# Designing an antibody Fv against the SUI1 homolog

The target is protein translation factor SUI1 homolog.

Target sequence: MDLQDQLKNLFPDHEPETPEPTAAEKSDIWLQDDPIICKYEKRKGKPITILEGYNGAESDFKKLAKELKTKLSVGGSFKNGQIIIQGDYRDRIMTLLKEKGFSVKRVGG

Starting Fv, numbered sequentially along each chain: VH: EVQLVESGGGLIQPGGSLRLSCAASGFDFDDYDMSWVRQAPGKGLEWVSVIDTDGDTYYADSVKGRFTISRDNSKNTLYLQMSSLRAEDTAVYYCARADWGDLDYWGQGTMVTVSS VL: DIQMTQSPFTLSASVGDRVTITCRASQSIEGALNWYQQKPGKAPKLLIYAATRLQSGVPSRFSGSESGTDFTLTISSLQPEDFATYYCQQALSFRGTFGQGTKVEIK

Predicted starting complex, target first:
Amino acid sequence: MDLQDQLKNLFPDHEPETPEPTAAEKSDIWLQDDPIICKYEKRKGKPITILEGYNGAESDFKKLAKELKTKLSVGGSFKNGQIIIQGDYRDRIMTLLKEKGFSVKRVGG
Amino acid sequence: EVQLVESGGGLIQPGGSLRLSCAASGFDFDDYDMSWVRQAPGKGLEWVSVIDTDGDTYYADSVKGRFTISRDNSKNTLYLQMSSLRAEDTAVYYCARADWGDLDYWGQGTMVTVSS
Amino acid sequence: DIQMTQSPFTLSASVGDRVTITCRASQSIEGALNWYQQKPGKAPKLLIYAATRLQSGVPSRFSGSESGTDFTLTISSLQPEDFATYYCQQALSFRGTFGQGTKVEIK
Repeated sequence: MDLQDQLKNLFPDHEPETPEPTAAEKSDIWLQDDPIICKYEKRKGKPITILEGYNGAESDFKKLAKELKTKLSVGGSFKNGQIIIQGDYRDRIMTLLKEKGFSVKRVGG
Repeated sequence: EVQLVESGGGLIQPGGSLRLSCAASGFDFDDYDMSWVRQAPGKGLEWVSVIDTDGDTYYADSVKGRFTISRDNSKNTLYLQMSSLRAEDTAVYYCARADWGDLDYWGQGTMVTVSS
Repeated sequence: DIQMTQSPFTLSASVGDRVTITCRASQSIEGALNWYQQKPGKAPKLLIYAATRLQSGVPSRFSGSESGTDFTLTISSLQPEDFATYYCQQALSFRGTFGQGTKVEIK
């Protein structure tokens, strides 16, 4: 009994899922099913936008922080699993994240 | 107590290069953006550059391509590498701690004079 | 870039006077405006952040206000140590644009 026959018995109608990811390195970030939480706060009287709830690699979420700061031309940081953006950019950030394929949930106003 | 001490200023000819340092103490250096602000003699304050806690750098148009801000978090030190210096770069250079754009602590400054 | 227009450039006043300095932003900065005091030969000192909030250790005779893109620093009763140059700064972005400064001199 060879291995191919065993696999067919376990996965009838299984089509070969051989497609390697091609060189699509534009997004190394894993696209989770759960939403990225996008919330608003004021710190020291200044509005900020906070992104949190990413369950994939921390380094990928940190790279996303850099991309957002660059695209929005604003300051921010990555700290304690959160992306923090100076200003109220919830609408633009949610649009950018949805374009990347994320679910996004707005919290706090 | 928060302290910022700049060094490395001096007299330099146009086209020359100079590296400024800012030694920080009394706070968690890694947790703050750090900024350079300059003031020409008898003139107002001009923002020069900032490096954020992620290491991303930003520059005023007047210095972009000539100045490089950097930080060494293991040494609690901020740097400004200046090249292609011009007479209009003559100023006192201040190191400042930035808390979301609020420059809450400043060093005493170091004088840079660009003159032939 | 956000431009900060500060006025007046120079102001003469006596001890005890009420002093008002204004700063106008070229666009909305969402109240993210700072005021600094600088004495000759010294580094600037943060007085007010977020338009109206006093930095720790700053006397209550200093106050800030905002209306749209117009911001005001007020010294309710000028003291001898208040003769200095004052700068506003937008702090909405990391680019920290400063006003031109207002020198407060002894009359």

All structures and binding effects described here are computed, not measured.

## The heavy-chain loops and light-chain contacts

Heavy D54Y with light Y49W and F94L: good idea or bad idea for binding?

Prediction: Bad idea; binding drops sharply. Originally, heavy D54 forms a salt bridge with target K69, light Y49 rests against target K44, and light F94 covers target S73 to G75. The variant cannot be placed reliably on the target, so contacts cannot explain the loss. The starting Fv remains the working design.

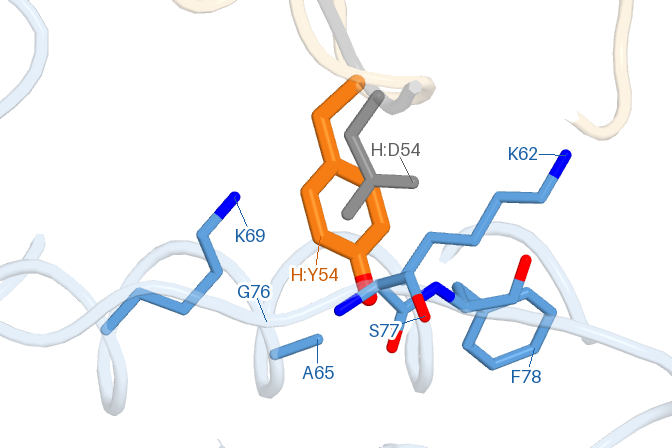
Heavy D54Y near target K69, S77 and F78, with the old side chain gray, the new one orange and target residues blue. These views use one predicted model apiece and draw its polar contacts as dashes; the text goes by what most predictions agree on, which may be fewer bonds.

How does heavy G101S alter recognition of the target?

Prediction: Recognition is essentially unchanged. Glycine grazes target K46 and Q86, while serine hydrogen-bonds to Q86. That bond may only repay the cost of displacing water, and glycine stays.

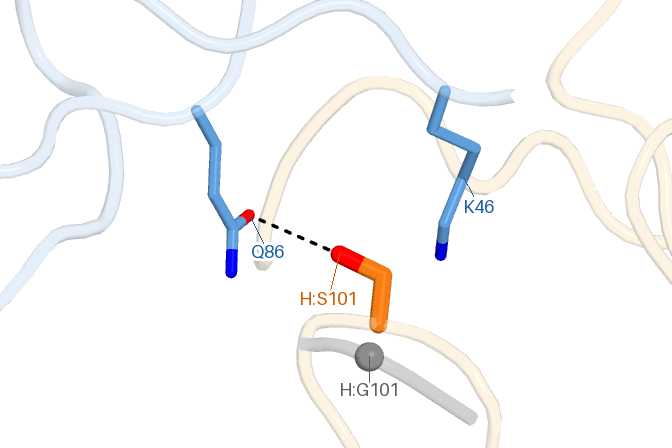
Heavy G101S beside target K46 and Q86.

Would you expect heavy D54E to loosen the binder's hold?

Prediction: No, the hold is about the same. Aspartate pairs with target K69, touches S77 and hydrogen-bonds to the F78 backbone; the longer glutamate just leans on F78. New contacts from heavy W100 to target Q86 and light R53 to target G45 may compensate. Aspartate is retained.

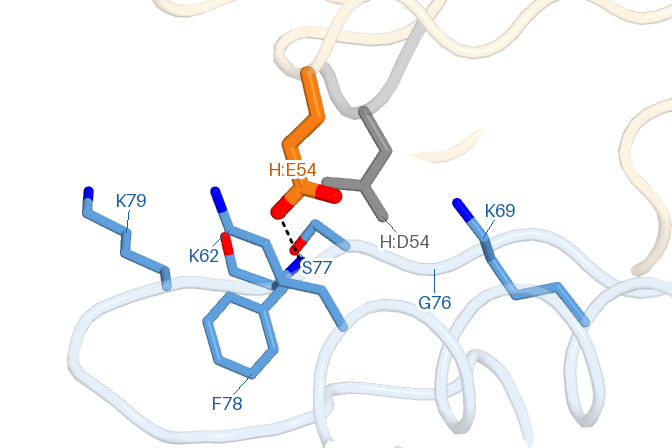
Heavy D54E near target K69, S77 and F78.

In which direction does heavy D31E push binding?

Prediction: Nowhere much. Either acid forms a salt bridge with target K79, whose flexible side chain probably accommodates both lengths. The mutation is not kept.

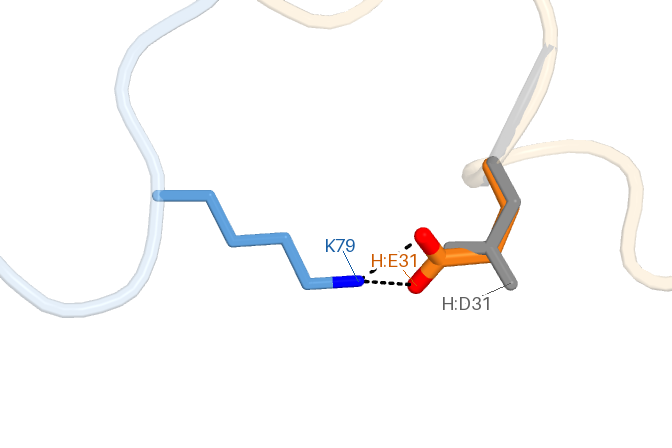
Heavy D31E at target K79, with the old binder overlaid on the new pose.

Is heavy D54W an improvement or a regression in binding?

Prediction: A regression, so aspartate stays. No dependable pose emerges to show what replaces its contacts with target K69, S77 and F78. Plausibly, a bulky, uncharged ring suits this lysine-lined spot less than either acid.

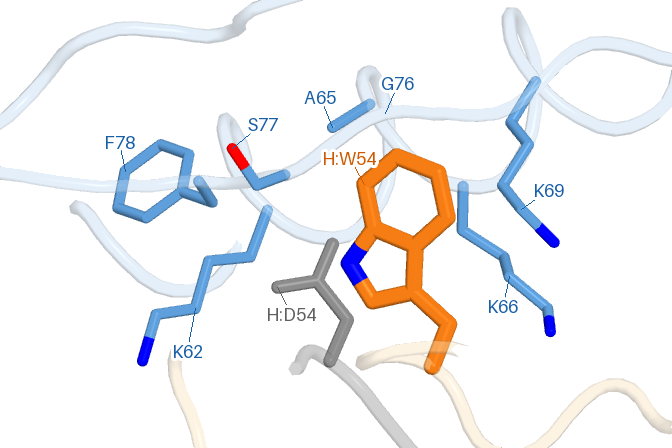
Heavy D54W near target K66, K69 and F78.

## Light CDR3 and heavy CDR2

What is your best estimate: does light F94N strengthen, weaken or preserve binding?

Prediction: It strengthens binding and enters the working design. Phenylalanine spans target S73, V74 and G75, whereas asparagine sits against V74 alone, and light A32 eases away from target K46. These contacts do not explain the gain, though a compact side chain may fit this target loop more comfortably.

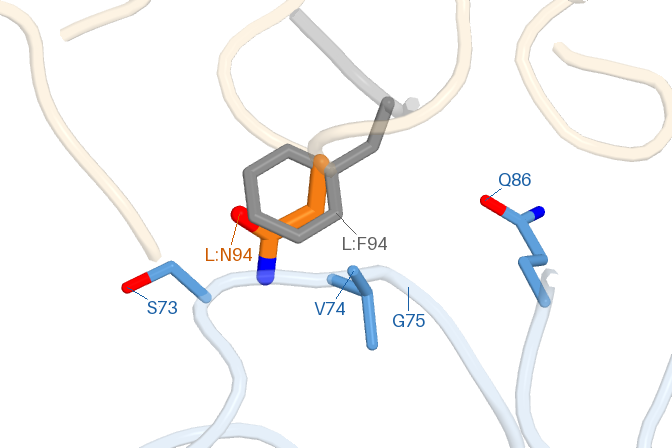
Light F94N beside target S73, V74 and G75.

Is heavy D56A a good or bad idea for binding?

Prediction: A bad idea; binding falls, and aspartate stays. Alanine gives up salt bridges to target K66 and K69. Heavy Y58 gains a hydrogen bond to the target V74 backbone, but heavy D54 loses target S77 and light E30 loses target D88. The lost charge pairing is the likeliest cause.

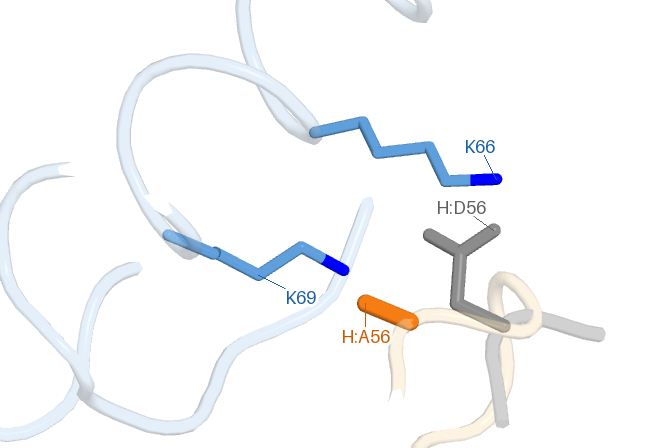
Heavy D56A facing target K66 and K69.

What does light S93N do to recognition?

Prediction: Recognition holds steady. Serine's hydrogen bond to the target S73 backbone gives way to asparagine packing against V74, and light E30 loses its bond to target D88. The exchange appears even, so serine remains.

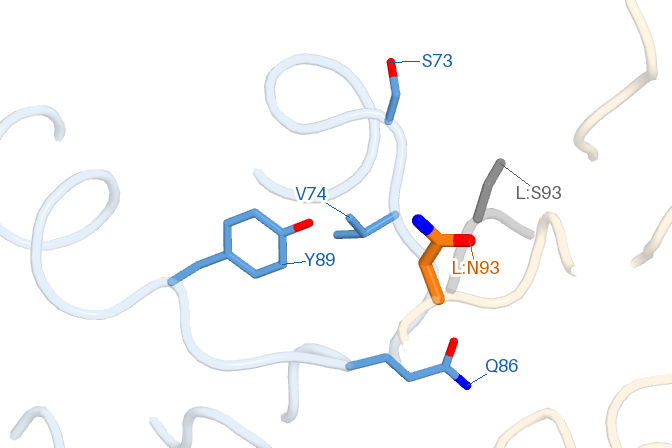
Light S93N near target S73 and V74.

## Light CDR1 and the acidic heavy-chain loops

Would you expect light A32Y to loosen the hold on the target?

Prediction: No, it tightens it greatly and joins the working design. Alanine hardly reaches target K46. Tyrosine lies against K46 and Q86 and hydrogen-bonds to the target backbone at P47 and G87. The pose shifts, letting the backbones of light A91 and L92 bond to target Q86. A ring with a polar tip seems to fill unused space while satisfying exposed backbone groups.

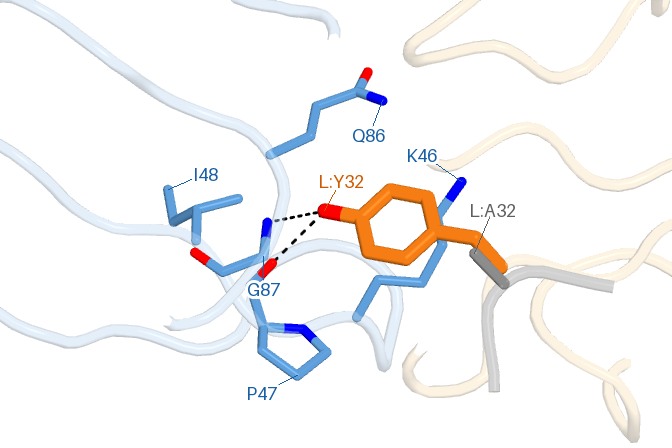
Light A32Y among target K46, P47, Q86 and G87.

Which way do heavy D54A, D56Y and G101I together push binding?

Prediction: Steeply downward, and none is kept. Heavy A54 loses steady contact, and heavy Y56 touches target K66 without the former salt bridges. Heavy I101 packs against target Q86, while in the shifted pose heavy W100 loses its backbone bond to target K46. Removing acids beside target K66 and K69 probably hurts, though the mutations' shares cannot be separated.

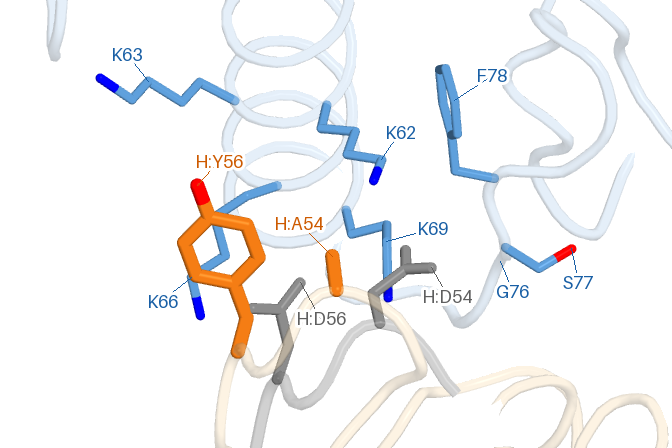
Heavy D54A and D56Y near target K66, K69 and F78.

Does heavy D99E with light E30Q and T52D improve on the working design's binding or fall behind it?

Prediction: Neither; it performs on par and is set aside. Heavy E99 preserves the salt bridge to target K44. Light Q30 loses target P47 but keeps G87 and the bond to the D88 backbone, which needs no charge. Light position 52 makes no lasting contact either way.

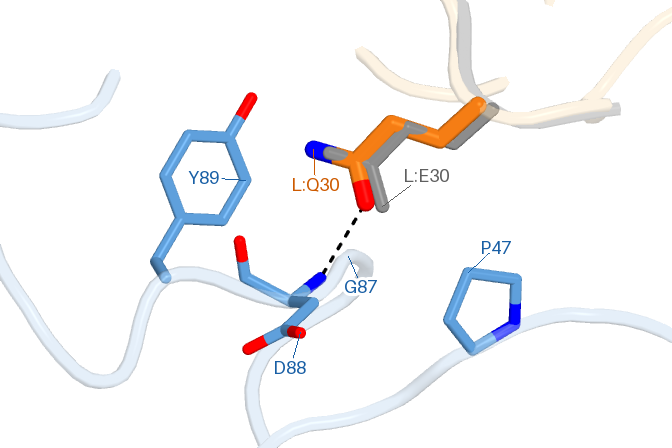
Light E30Q beside target P47, G87 and D88.

By your estimate, do light Y32Q, Y49Q and A91K strengthen, weaken or preserve binding?

Prediction: They weaken it severely and are discarded. The tyrosines' packing against target K44, K46 and Q86 disappears, as does the backbone bond from light A91 to target Q86. The replacements only skim the surface, the pose moves, and light E30 loses its contacts. Lost rings and an added positive charge near target K46 could each contribute.

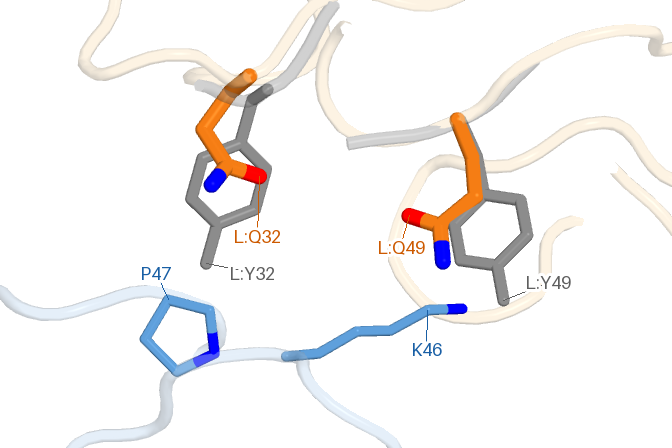
Light Y32Q and Y49Q near target K46 and P47, with the old binder overlaid on the new pose.

Heavy D99E alone: good idea or bad idea?

Prediction: Neither, really; binding holds steady. Glutamate keeps the salt bridge and adds packing against target K44, but light Y49 loses its own contact there, perhaps cancelling any benefit. Aspartate stays.

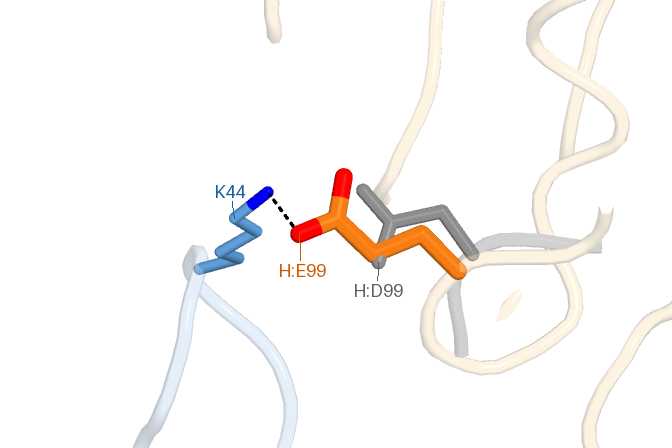
Heavy D99E beside target K44.

How does heavy T57I change recognition?

Prediction: Not appreciably. Neither threonine nor isoleucine engages the target consistently, which probably explains why losing the hydroxyl matters little. Threonine remains.

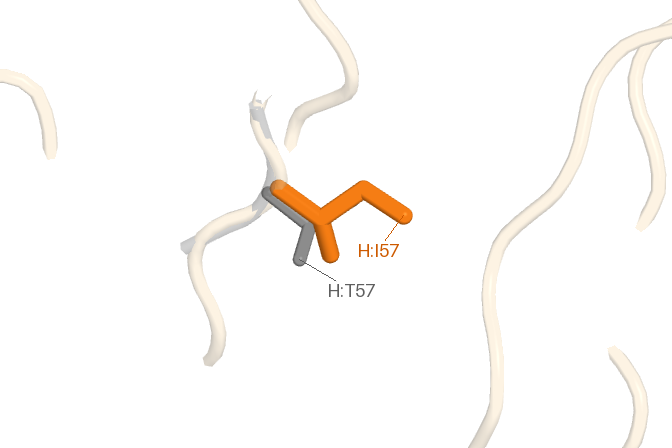
Heavy T57I, with no target residue close enough to draw.

Would heavy D52S and D99L with light E30D loosen the hold?

Prediction: Yes, it loosens, and the working design stands. Heavy S52 forfeits the salt bridge to target K69, and heavy L99 trades charge pairing with target K44 for packing. Heavy D54 also stops packing against target S77 and F78. Light D30 preserves the glutamate's contacts, so suspicion falls on the heavy-chain mutations, without isolating either.

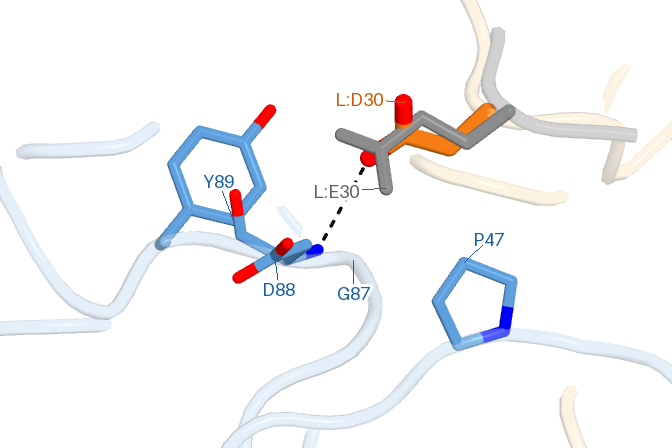
Light E30D near target P47, G87 and D88.

## The heavy and light CDR3 loops

In which direction does heavy W100L with light A91G and N94P push binding?

Prediction: Upward, and all three enter the working design. Heavy L100 meets target R43 where tryptophan met I84 and Q86, keeping the backbone bond to K46. Light G91 retains its backbone bond to target Q86; light P94 stays against target V74 but lacks asparagine's hydrogen bond. Light Y32 gains packing with target P47, and light A50 and R53 with target G45. Smaller residues may let the light chain settle closer, but no single mutation can be credited.

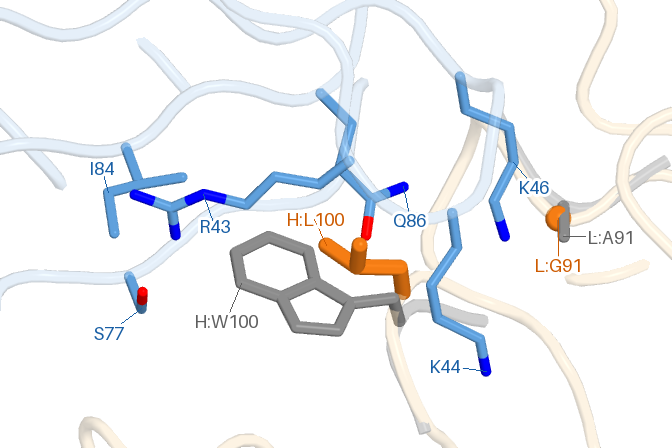
Heavy W100L and light A91G near target R43, K46, I84 and Q86.

For binding, is light P94I an improvement or a regression?

Prediction: A regression, so proline stays. Packing moves from target V74 to G75, and light S93 gains a bond to the target S73 backbone. As with phenylalanine, a larger hydrophobic side chain may sit awkwardly here; losing proline's rigidity could also matter.

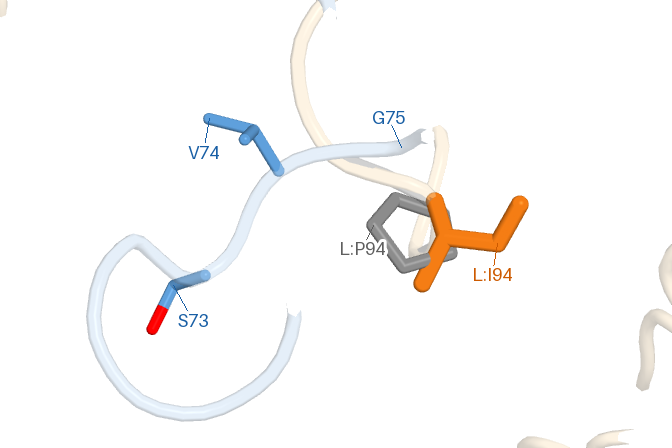
Light P94I beside target S73, V74 and G75.

Would you estimate that heavy D99T strengthens, weakens or preserves binding?

Prediction: It preserves binding and is not adopted. Threonine gives up the salt bridge and merely brushes target K44 and K46, while heavy L100 gains contact with target Q86. The bridge may be dispensable because heavy D102 also pairs with target K44.

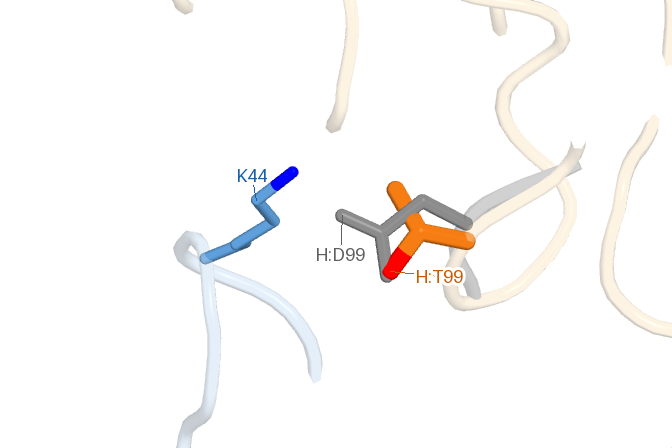
Heavy D99T beside target K44.

## The whole interface

The best design carries heavy W100L and light A32Y, A91G and F94P, and is predicted to bind far better than the start, with a confidently modelled interface.

Final sequence: VH: EVQLVESGGGLIQPGGSLRLSCAASGFDFDDYDMSWVRQAPGKGLEWVSVIDTDGDTYYADSVKGRFTISRDNSKNTLYLQMSSLRAEDTAVYYCARADLGDLDYWGQGTMVTVSS VL: DIQMTQSPFTLSASVGDRVTITCRASQSIEGYLNWYQQKPGKAPKLLIYAATRLQSGVPSRFSGSESGTDFTLTISSLQPEDFATYYCQQGLSPRGTFGQGTKVEIK

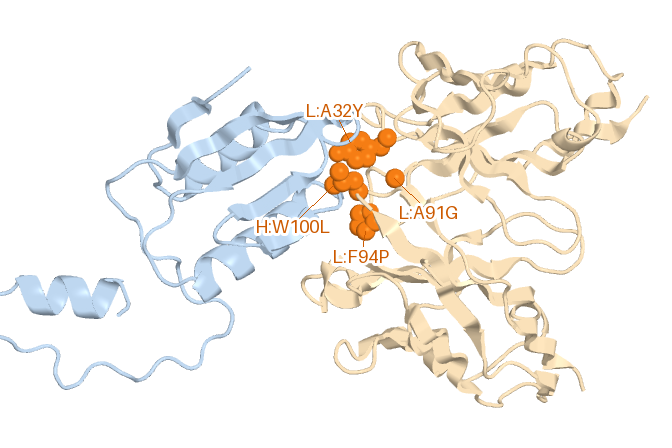
The final complex, with the target pale blue, the binder pale orange and side chains that differ from the start as orange spheres.

The predictions favor acids facing the target's lysines: heavy D52, D54 and D56 around K66 and K69, heavy D31 at K79, and heavy D102 at K44 and K46. Heavy D56 has the clearest individual support, whereas heavy D99 tolerates losing its charge.

They also favor tyrosine at light 32, packing and hydrogen-bonding among target K46, P47, Q86 and G87, and a compact residue such as asparagine or proline at light 94, against target V74. Heavy L100 and light G91, which keep backbone bonds to target K46 and Q86 respectively, are supported only as a set with light P94.

By these predictions, avoid bulky aromatics at heavy 54, stripping acids from heavy CDR2, large hydrophobic side chains at light 94, and replacing light Y32 and Y49 while adding a positive charge near target K46.